A binder to this site on the Arabidopsis thaliana BTB/POZ domain-containing protein At4g08455 faces a chemically mixed surface. Nonpolar side chains lie among amides, histidines and charges of both signs, mostly on helices, so covering them means replacing the water around their polar neighbours with suitable partners. The binder here is a nanobody (VHH). All structures and outcomes are computed from models of the interface, not measured.

Target sequence: MRCISCREEYLPRNAGTCKECYVEAGETEEELKREIDDLKAKVAFLRLSSSLDHGTSSTSRSFTDVVLIASEDNAGSPPIPAHKSVLVSRSPVFKAMLENEMEESLSGTIKISDVSYDALRTFVYYLYTAEACLDEQMACDLLVMSEKYQVKHLKSYCERFLVTKLSPDNSLMTYAFAHQHNAKHVLDAALSQIVENMDKLTKREEYMELVEKDPRLIVEIYEAYLSKQVNTAAGGTSTSKTS

Starting nanobody: EVQLVESGGGLVQPGGSLRLSCAASRFHFSGHAMYWVRQAPGKGLEWVSQISEDGSYTKYPDSVKGRFTISRDNAKNTLYLQMNSLRPEDTAVYYCAAGSYRPYSPTKQYYDYRGQGTLVTVSS

Modelled complex:
């Protein structure tokens, strides 16, 4: 019998883990738990919270030196004060914008079109804290923002959330969204859902919308479906082709 | 930081023609259905034209059908609008926009990127 952990032989031969490896695994688990707690404390120390500076003091000087504005609103949403140093450190796009004397650097105002105030506020909070309160729509909004400003950590965060919310009902449009934004993890998960539910999905309004707006996506879906379902099953030879 | 830059606007007489261009950068241009939208003075945004990601499908509202032609060059990351038989009511700021699919609001058209616009004035 070989231990599945250390590969050492022991008797009886039908057991999986020897006693020594079981104890070692328990000690390793406790060491990892302590390391996780230490890392959490370090993260808490490094976090920046901009909301506390604005929500609790009438005379606070937070040293903000730039404002962001969701410019879709004619009524004027509140400006979001921020620190150039934080924006630059989190985003190469803000770095180029603010360090190279572009219009935004000179004016101290960054106008961002086609974004809601809530999405912009949540995006800025993420730059300071690495956290965001997501729902399905916010995850899409922030994924687009993360691509626009090249905040890769946020893009991955939104992708993981969207994968957890994936269902047959939303798989077509999620696939189209992920394809549009090069969100590979979401793309692969959505394609699997589509292929598994192909019969039902070809009758949906979203299918006809994709035929109209981007027929190449429909061709890709059918190619994936045919590769999995219609390979001559009796002689079936898989290809290692990925979508 | 500007992902879409329109050009080619100007003053033209009724019946004349203009060709608008839109240069795209710093996003996946070939992964977006592209749009031309316009805003006349004091009015909201009006959809003018749409083109699929590969350029194989185009769509126009009745107000411009037959007069306007949208096209794209994915190798150059550029969107075009050929406007013929221009009328005074075509006077507007013209924006190019990148369409977005949203799995949780499928009936509303979202635009992830939009340029600053180029002014087209049709006047005698």
């Amino acid at each position: 019998m070989r231990c599945i952990s250390c590969r050492e032989e022991y008797l009886p031969r039908n057991a999986g883990t020897c006693k020594e490896c079981y104890v070692e695994a328990g000690e390793t688990e406790e060491e990892l738990k302590r390391e996780i707690d230490d890392l959490k404390a370090k993260v808490a120390f490094l976090r920046l919270s901009s909301s506390l500076d604005h929500g609790t003091s009438s005379t606070s000087r937070s040293f903000t030196d730039v404002v962001l504005i969701a410019s879709e609103d004619n009524a004027g949403s509140p400006p979001i004060p921020a620190h150039k140093s934080v924006l630059v450190s989190r985003s190469p796009v803000f770095k180029a914008m603010l360090e190279n004397e572009m219009e935004e650097s000179l004016s101290g105002t960054i106008k961002i079109s086609d974004v809601s105030y809530d999405a912009l506020r949540t995006f800025v909070y993420y730059l300071y804290t690495a956290e965001a309160c997501l729902d399905e729509q916010m995850a899409c909004d922030l994924l687009v923002m993360s691509e626009k400003y090249q905040v890769k950590h946020l893009k991955s965060y939104c992708e993981r959330f969207l994968v957890t919310k994936l269902s047959p009902d939303n798989s077509l449009m999620t696939y189209a969204f992920a394809h549009q934004h090069n969100a590979k993890h979401v793309l692969d998960a959505a394609l699997s859902q589509i292929v598994e539910n192909m019969d039902k999905l070809t009758k949906r309004e979203e299918y006809m919308e994709l035929v109209e707006k981007d027929p190449r996506l429909i061709v890709e879906i059918y190619e994936a479906y045919l590769s999995k379902q219609v390979n001559t099953a009796a002689g079936g030879t898989s290809t290692s082709k990925t979508s | 930081e500007v992902q879409l830059v329109e050009s080619g606007g100007g003053l033209v007489q009724p019946g004349g023609s203009l060709r608008l261009s839109c240069a795209a950068s710093r996003f996946h241009f070939s992964g977006h259905a592209m749009y031309w939208v316009r805003q006349a003075p004091g009015k909201g945004l009006e959809w003018v034209s749409q083109i699929s990601e590969d350029g194989s499908y185009t769509k126009y509202p009745d107000s411009v059908k037959g007069r306007f032609t949208i096209s794209r060059d994915n190798a150059k990351n550029t969107l075009y609008l050929q406007m013929n038989s221009l009328r005074p009511e075509d006077t507007a700021v013209y924006y190019c926009a990148a369409g977005s699919y949203r799995p949780y609001s499928p009936t509303k058209q979202y635009y992830d990127y939009r340029g600053q616009g180029t002014l087209v004035t049709v006047s005698s």

Numbering is sequential along each chain rather than by an antibody scheme. Residues belong to the binder unless identified as the target's.

## Variant 1: H28Y and P103H

In the starting design, H28 of CDR1 hydrogen-bonds to target N182, while P103 of CDR3 rests against target C140, M173, T174 and F177. The double mutant underperforms in silico, leaving the start as the running best. No reliable pose emerges. A larger, polar histidine may fit poorly in proline's mostly nonpolar niche, although H28Y could also contribute.

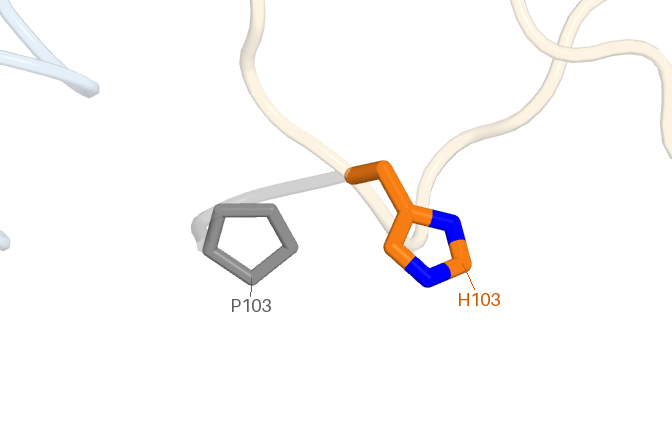
P103H, with the old binder overlaid on the new pose, the old side chain gray and the new orange; target residues, otherwise blue, are too distant to draw. Only one of the repeated predictions is pictured each time, with dashes for its possible hydrogen bonds; some don't hold up in repeat predictions, and the text doesn't count them.

## Variant 2: Q50D

Q50 in CDR2 only grazes target K213. Aspartate makes no appreciable difference to predicted binding and is not kept. The pose is uncertain, so there is no evidence that this short acid reaches the lysine.

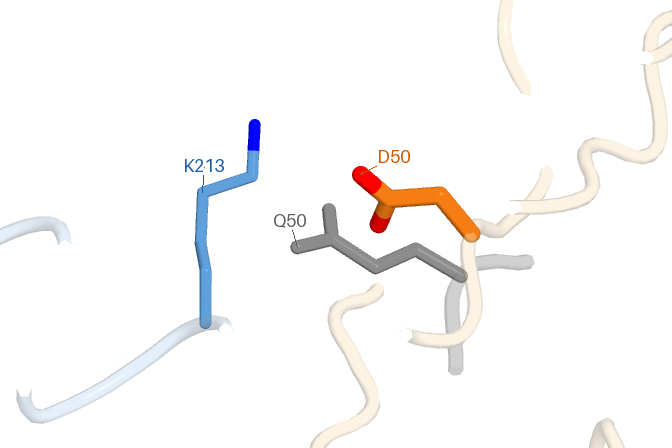
Q50D beside target K213.

## Variant 3: H32Y and Q50E

H32 in CDR1 makes marginal contact with target Q180 and H181, as Q50 does with target K213. This variant is a better predicted binder and becomes the running best. Y32 lies against target Q180 and H181, hydrogen-bonding to the latter, and E50 forms a salt bridge with target K213. Together these gains appear to outweigh the hydrogen bonds lost by H28 and Q109, but neither mutation can be credited alone.

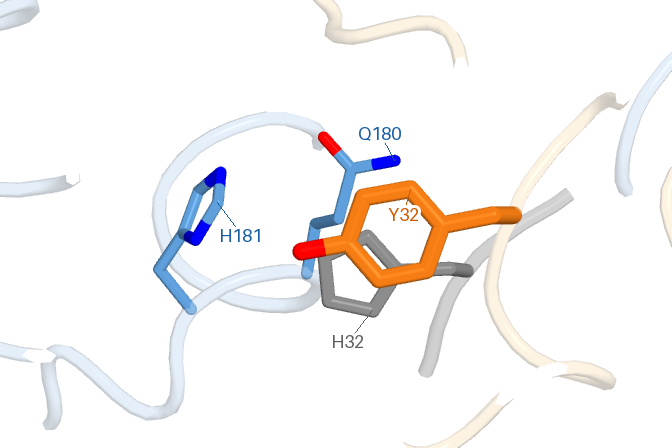
H32Y with target Q180 and H181.

## Variant 4: Y32V and E50Q

Valine replaces the tyrosine contacting target Q180 and H181, and glutamine replaces the acid paired with target K213. The variant underperforms by a wide margin in silico and is dropped. It cannot be placed with confidence, but losing both the ring's reach and the complementary charge is a plausible cause.

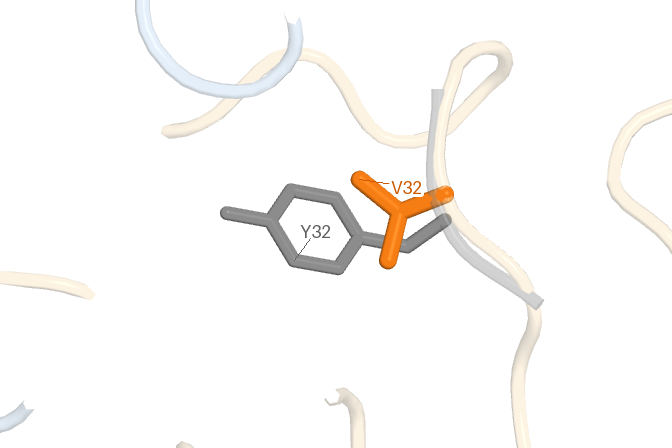
Y32V, with the old binder overlaid on the new pose and no target residue within drawing distance.

## Variant 5: Y111M and Y113E

Within CDR3, Y111 brushes target D114 and Y113 leans on target K148. Replacing both gives a far poorer predicted binder, so the running best stands. No dependable pose is available. Glutamate could in principle pair with lysine, but may be a poor substitute for a broad ring against that side chain; the effect of Y111M cannot be separated.

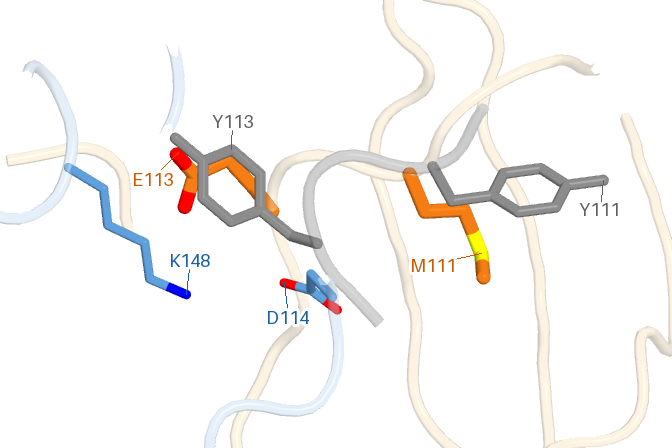
Y113E and Y111M with target D114 and K148.

## Variant 6: Y101I

Y101 of CDR3 nestles among target M173, A176, F177, Q180 and L210, and its backbone hydrogen-bonds to that glutamine. Predicted binding is essentially unchanged, and tyrosine stays. I101 keeps the backbone bond and the contacts with target A176, F177 and Q180, while S30 and S56 gain hydrogen bonds. A smaller hydrophobic residue seems adequate in this background, perhaps because those bonds offset the lost packing.

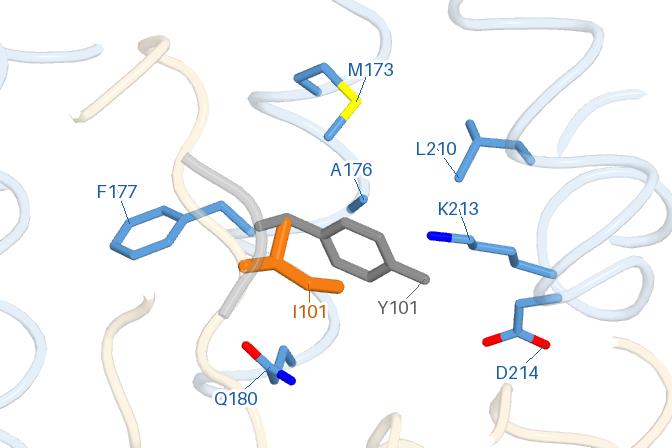
Y101I among target M173, A176, F177, Q180 and L210.

## Variant 7: E53Q and Y111F

E53 in CDR2 presses against target D214, placing two negative charges together, while Y111 scarcely reaches target D114. In silico the pair outperforms the running best, and both mutations are carried forward. Q53 hydrogen-bonds to target D214, as does Y101, which also gains contact with target L217. F111 has no persistent partner. Relief of charge repulsion is the likeliest explanation, although E53Q is not tested alone.

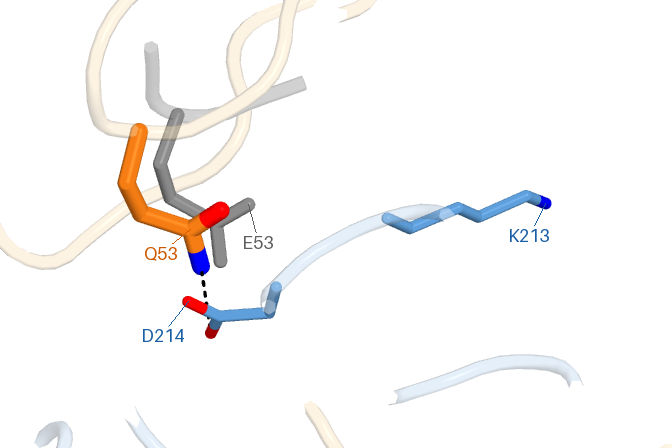
E53Q beside target K213 and D214.

## Variant 8: F111K

Lysine replaces a phenylalanine that has no stable contact with the target. The result is a poorer predicted binder, and F111 remains. K111 forms salt bridges with target E72 and D73, but Y32 and G99 lose contacts with target Q180, and Q53 no longer packs against target D214. The new ion pairs may pull the nanobody away from more valuable interactions.

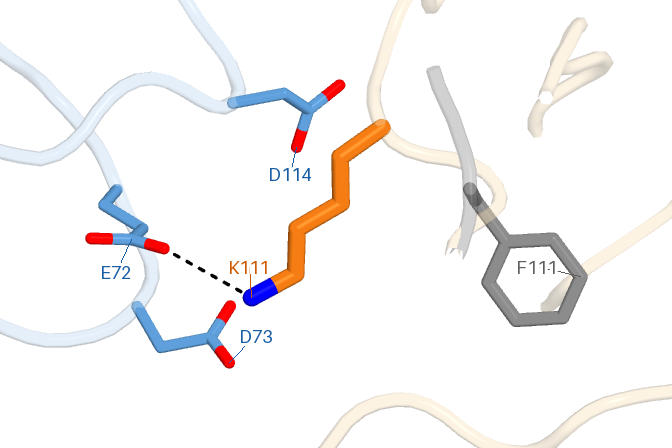
F111K with target E72, D73 and D114.

## Variant 9: F111Y and Y113H

The unengaged F111 reverts to tyrosine, and histidine replaces the ring resting on target K148. This combination underperforms severely in silico and is set aside, with no trustworthy pose. Because earlier running bests accommodate Y111, suspicion falls mainly on the smaller, more polar ring at position 113.

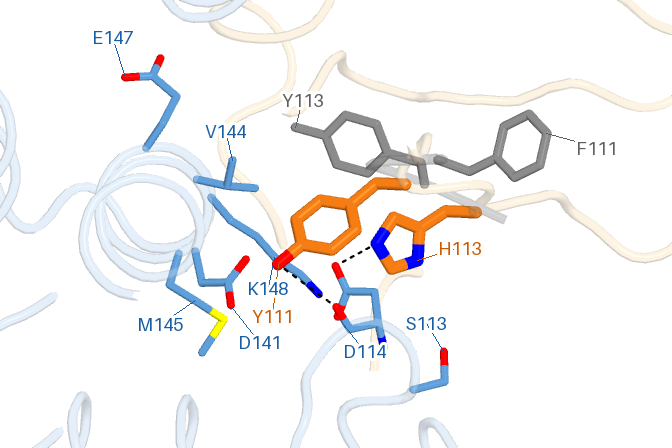
Y113H and F111Y amid target residues including D114, V144, E147 and K148.

## Variant 10: S52E

S52 in CDR2 sits against target K213. With glutamate here, the nanobody is a poorer predicted binder, so serine is retained. E52 still touches the lysine but forms no salt bridge. Despite new hydrogen bonds elsewhere, Q53 loses its bond to target D214, and Y57 leaves target E212 and K213. The larger side chain probably disturbs the seating of the loop.

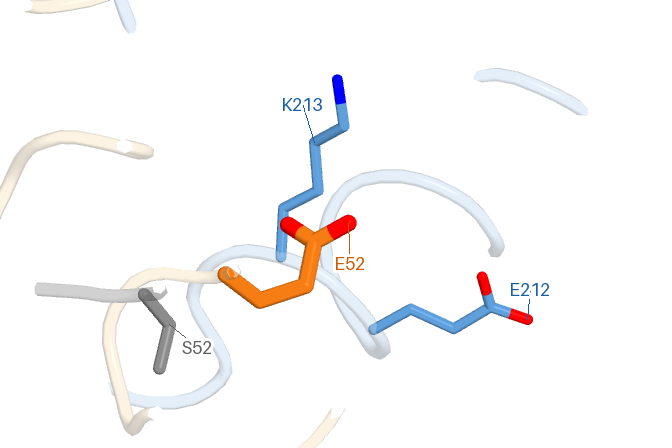
S52E beside target E212 and K213.

## Variant 11: Y101F and F111Y

One mutation removes the hydroxyl from Y101, which now hydrogen-bonds to target D214 as well as covering the patch around target F177. The other adds a hydroxyl to F111, which lacks a steady partner. A much poorer predicted binder results, and neither is adopted. The pose is unresolved. Loss of the hydrogen bond may matter, yet isoleucine is tolerated at 101 in a background lacking that bond, so the contacts do not fully explain the decline.

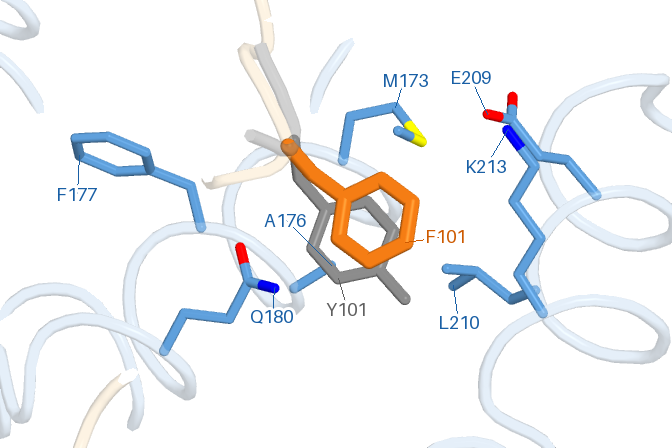
Y101F among target residues including M173, F177, Q180 and L210.

## Variant 12: G31K and Y104F

G31 in CDR1 lies just within reach of target Q180, and Y104 in CDR3 covers target E136, C140, L162 and N170. The variant greatly outperforms the running best in silico and takes its place. K31 packs along target Q180, bonds to it through the binder backbone, and hydrogen-bonds to target N182 and the backbone of target H179. F104 keeps the tyrosine's neighbours and adds target K165. The new polar network, the less polar ring, or both could account for the gain.

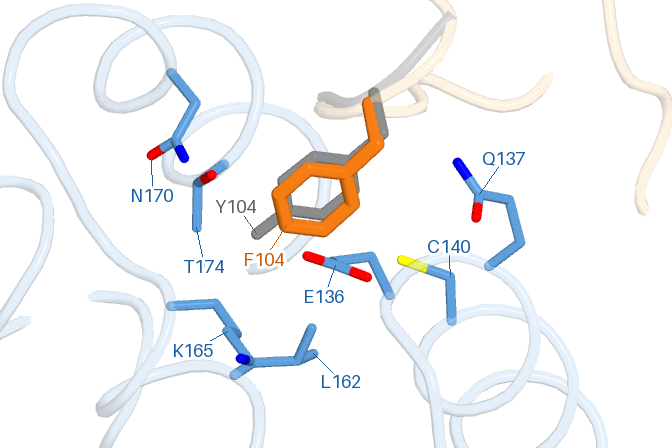
Y104F among target residues including E136, C140, L162, K165 and N170.

## Variant 13: H28T and G99N

In the running best, H28 again hydrogen-bonds to target N182, and the backbone of G99 in CDR3 bonds to target Q180. The variant performs comparably in silico and is not taken forward. Both bonds disappear, but Y32 gains one to the backbone of target Q180, and S100 engages target F177 and H181. These exchanges may roughly cancel.

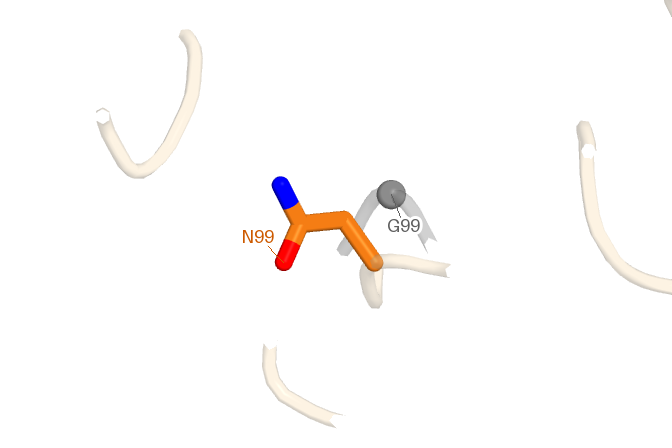
G99N, with no target residue near enough to be drawn.

## Variant 14: Q53W and G99Y

Large aromatics replace Q53, which hydrogen-bonds to target D214, and G99, whose backbone bonds to target Q180. The variant underperforms in silico and is discarded. Both positions keep those bonds, while W53 also reaches target K213 and R216, and Y99 reaches target E209 and K213. However, K31, Y57 and Y101 each lose an interaction, suggesting that the added bulk displaces established contacts.

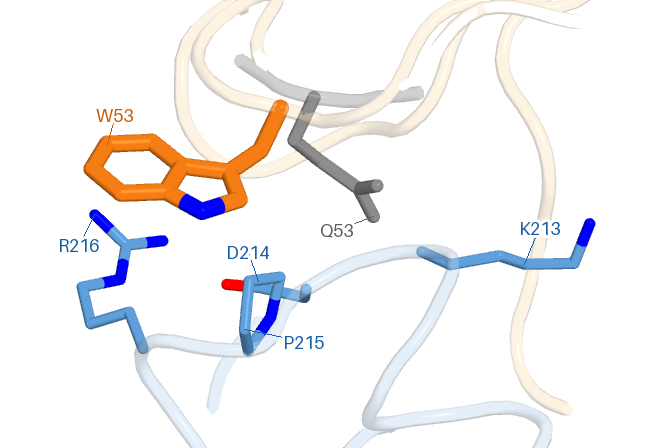
Q53W with target K213, D214, P215 and R216.

## The resulting interface

The best design overall is variant 12, a far better predicted binder than the start, with a confidently modelled interface. It carries G31K, H32Y, Q50E, E53Q, Y104F and Y111F.

Final nanobody: EVQLVESGGGLVQPGGSLRLSCAASRFHFSKYAMYWVRQAPGKGLEWVSEISQDGSYTKYPDSVKGRFTISRDNAKNTLYLQMNSLRPEDTAVYYCAAGSYRPFSPTKQYFDYRGQGTLVTVSS

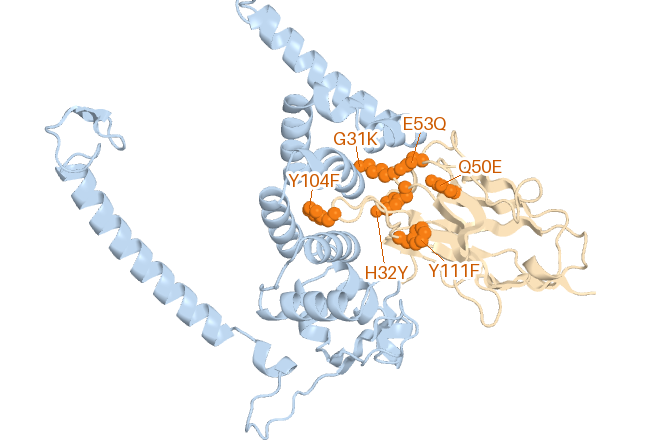
The final complex, with the target pale blue, the binder pale orange and side chains that differ from the start as orange spheres.

The predictions favor a CDR3 that covers the target's nonpolar surface: Y101 and P103 around target M173 and F177, F104 near target L162, and Y113 against target K148. Alongside them, R102 pairs with target D141. In CDR1, they favor long hydrogen-bonding side chains, K31 and Y32, facing target residues 179–182. In CDR2, the preferred arrangement is glutamate at 50 for target K213, a small residue at 52, and a neutral amide at 53 beside target D214. Most of these preferences rest on paired mutations, so individual contributions remain uncertain.

The same predictions argue against an acid beside target D214, glutamate at 52, lysine at 111, and bulky rings at 53 and 99 together, and they counsel caution in replacing P103 or Y113. Added salt bridges or packing are expected to help only when the main contacts around target Q180, K213 and D214 are preserved.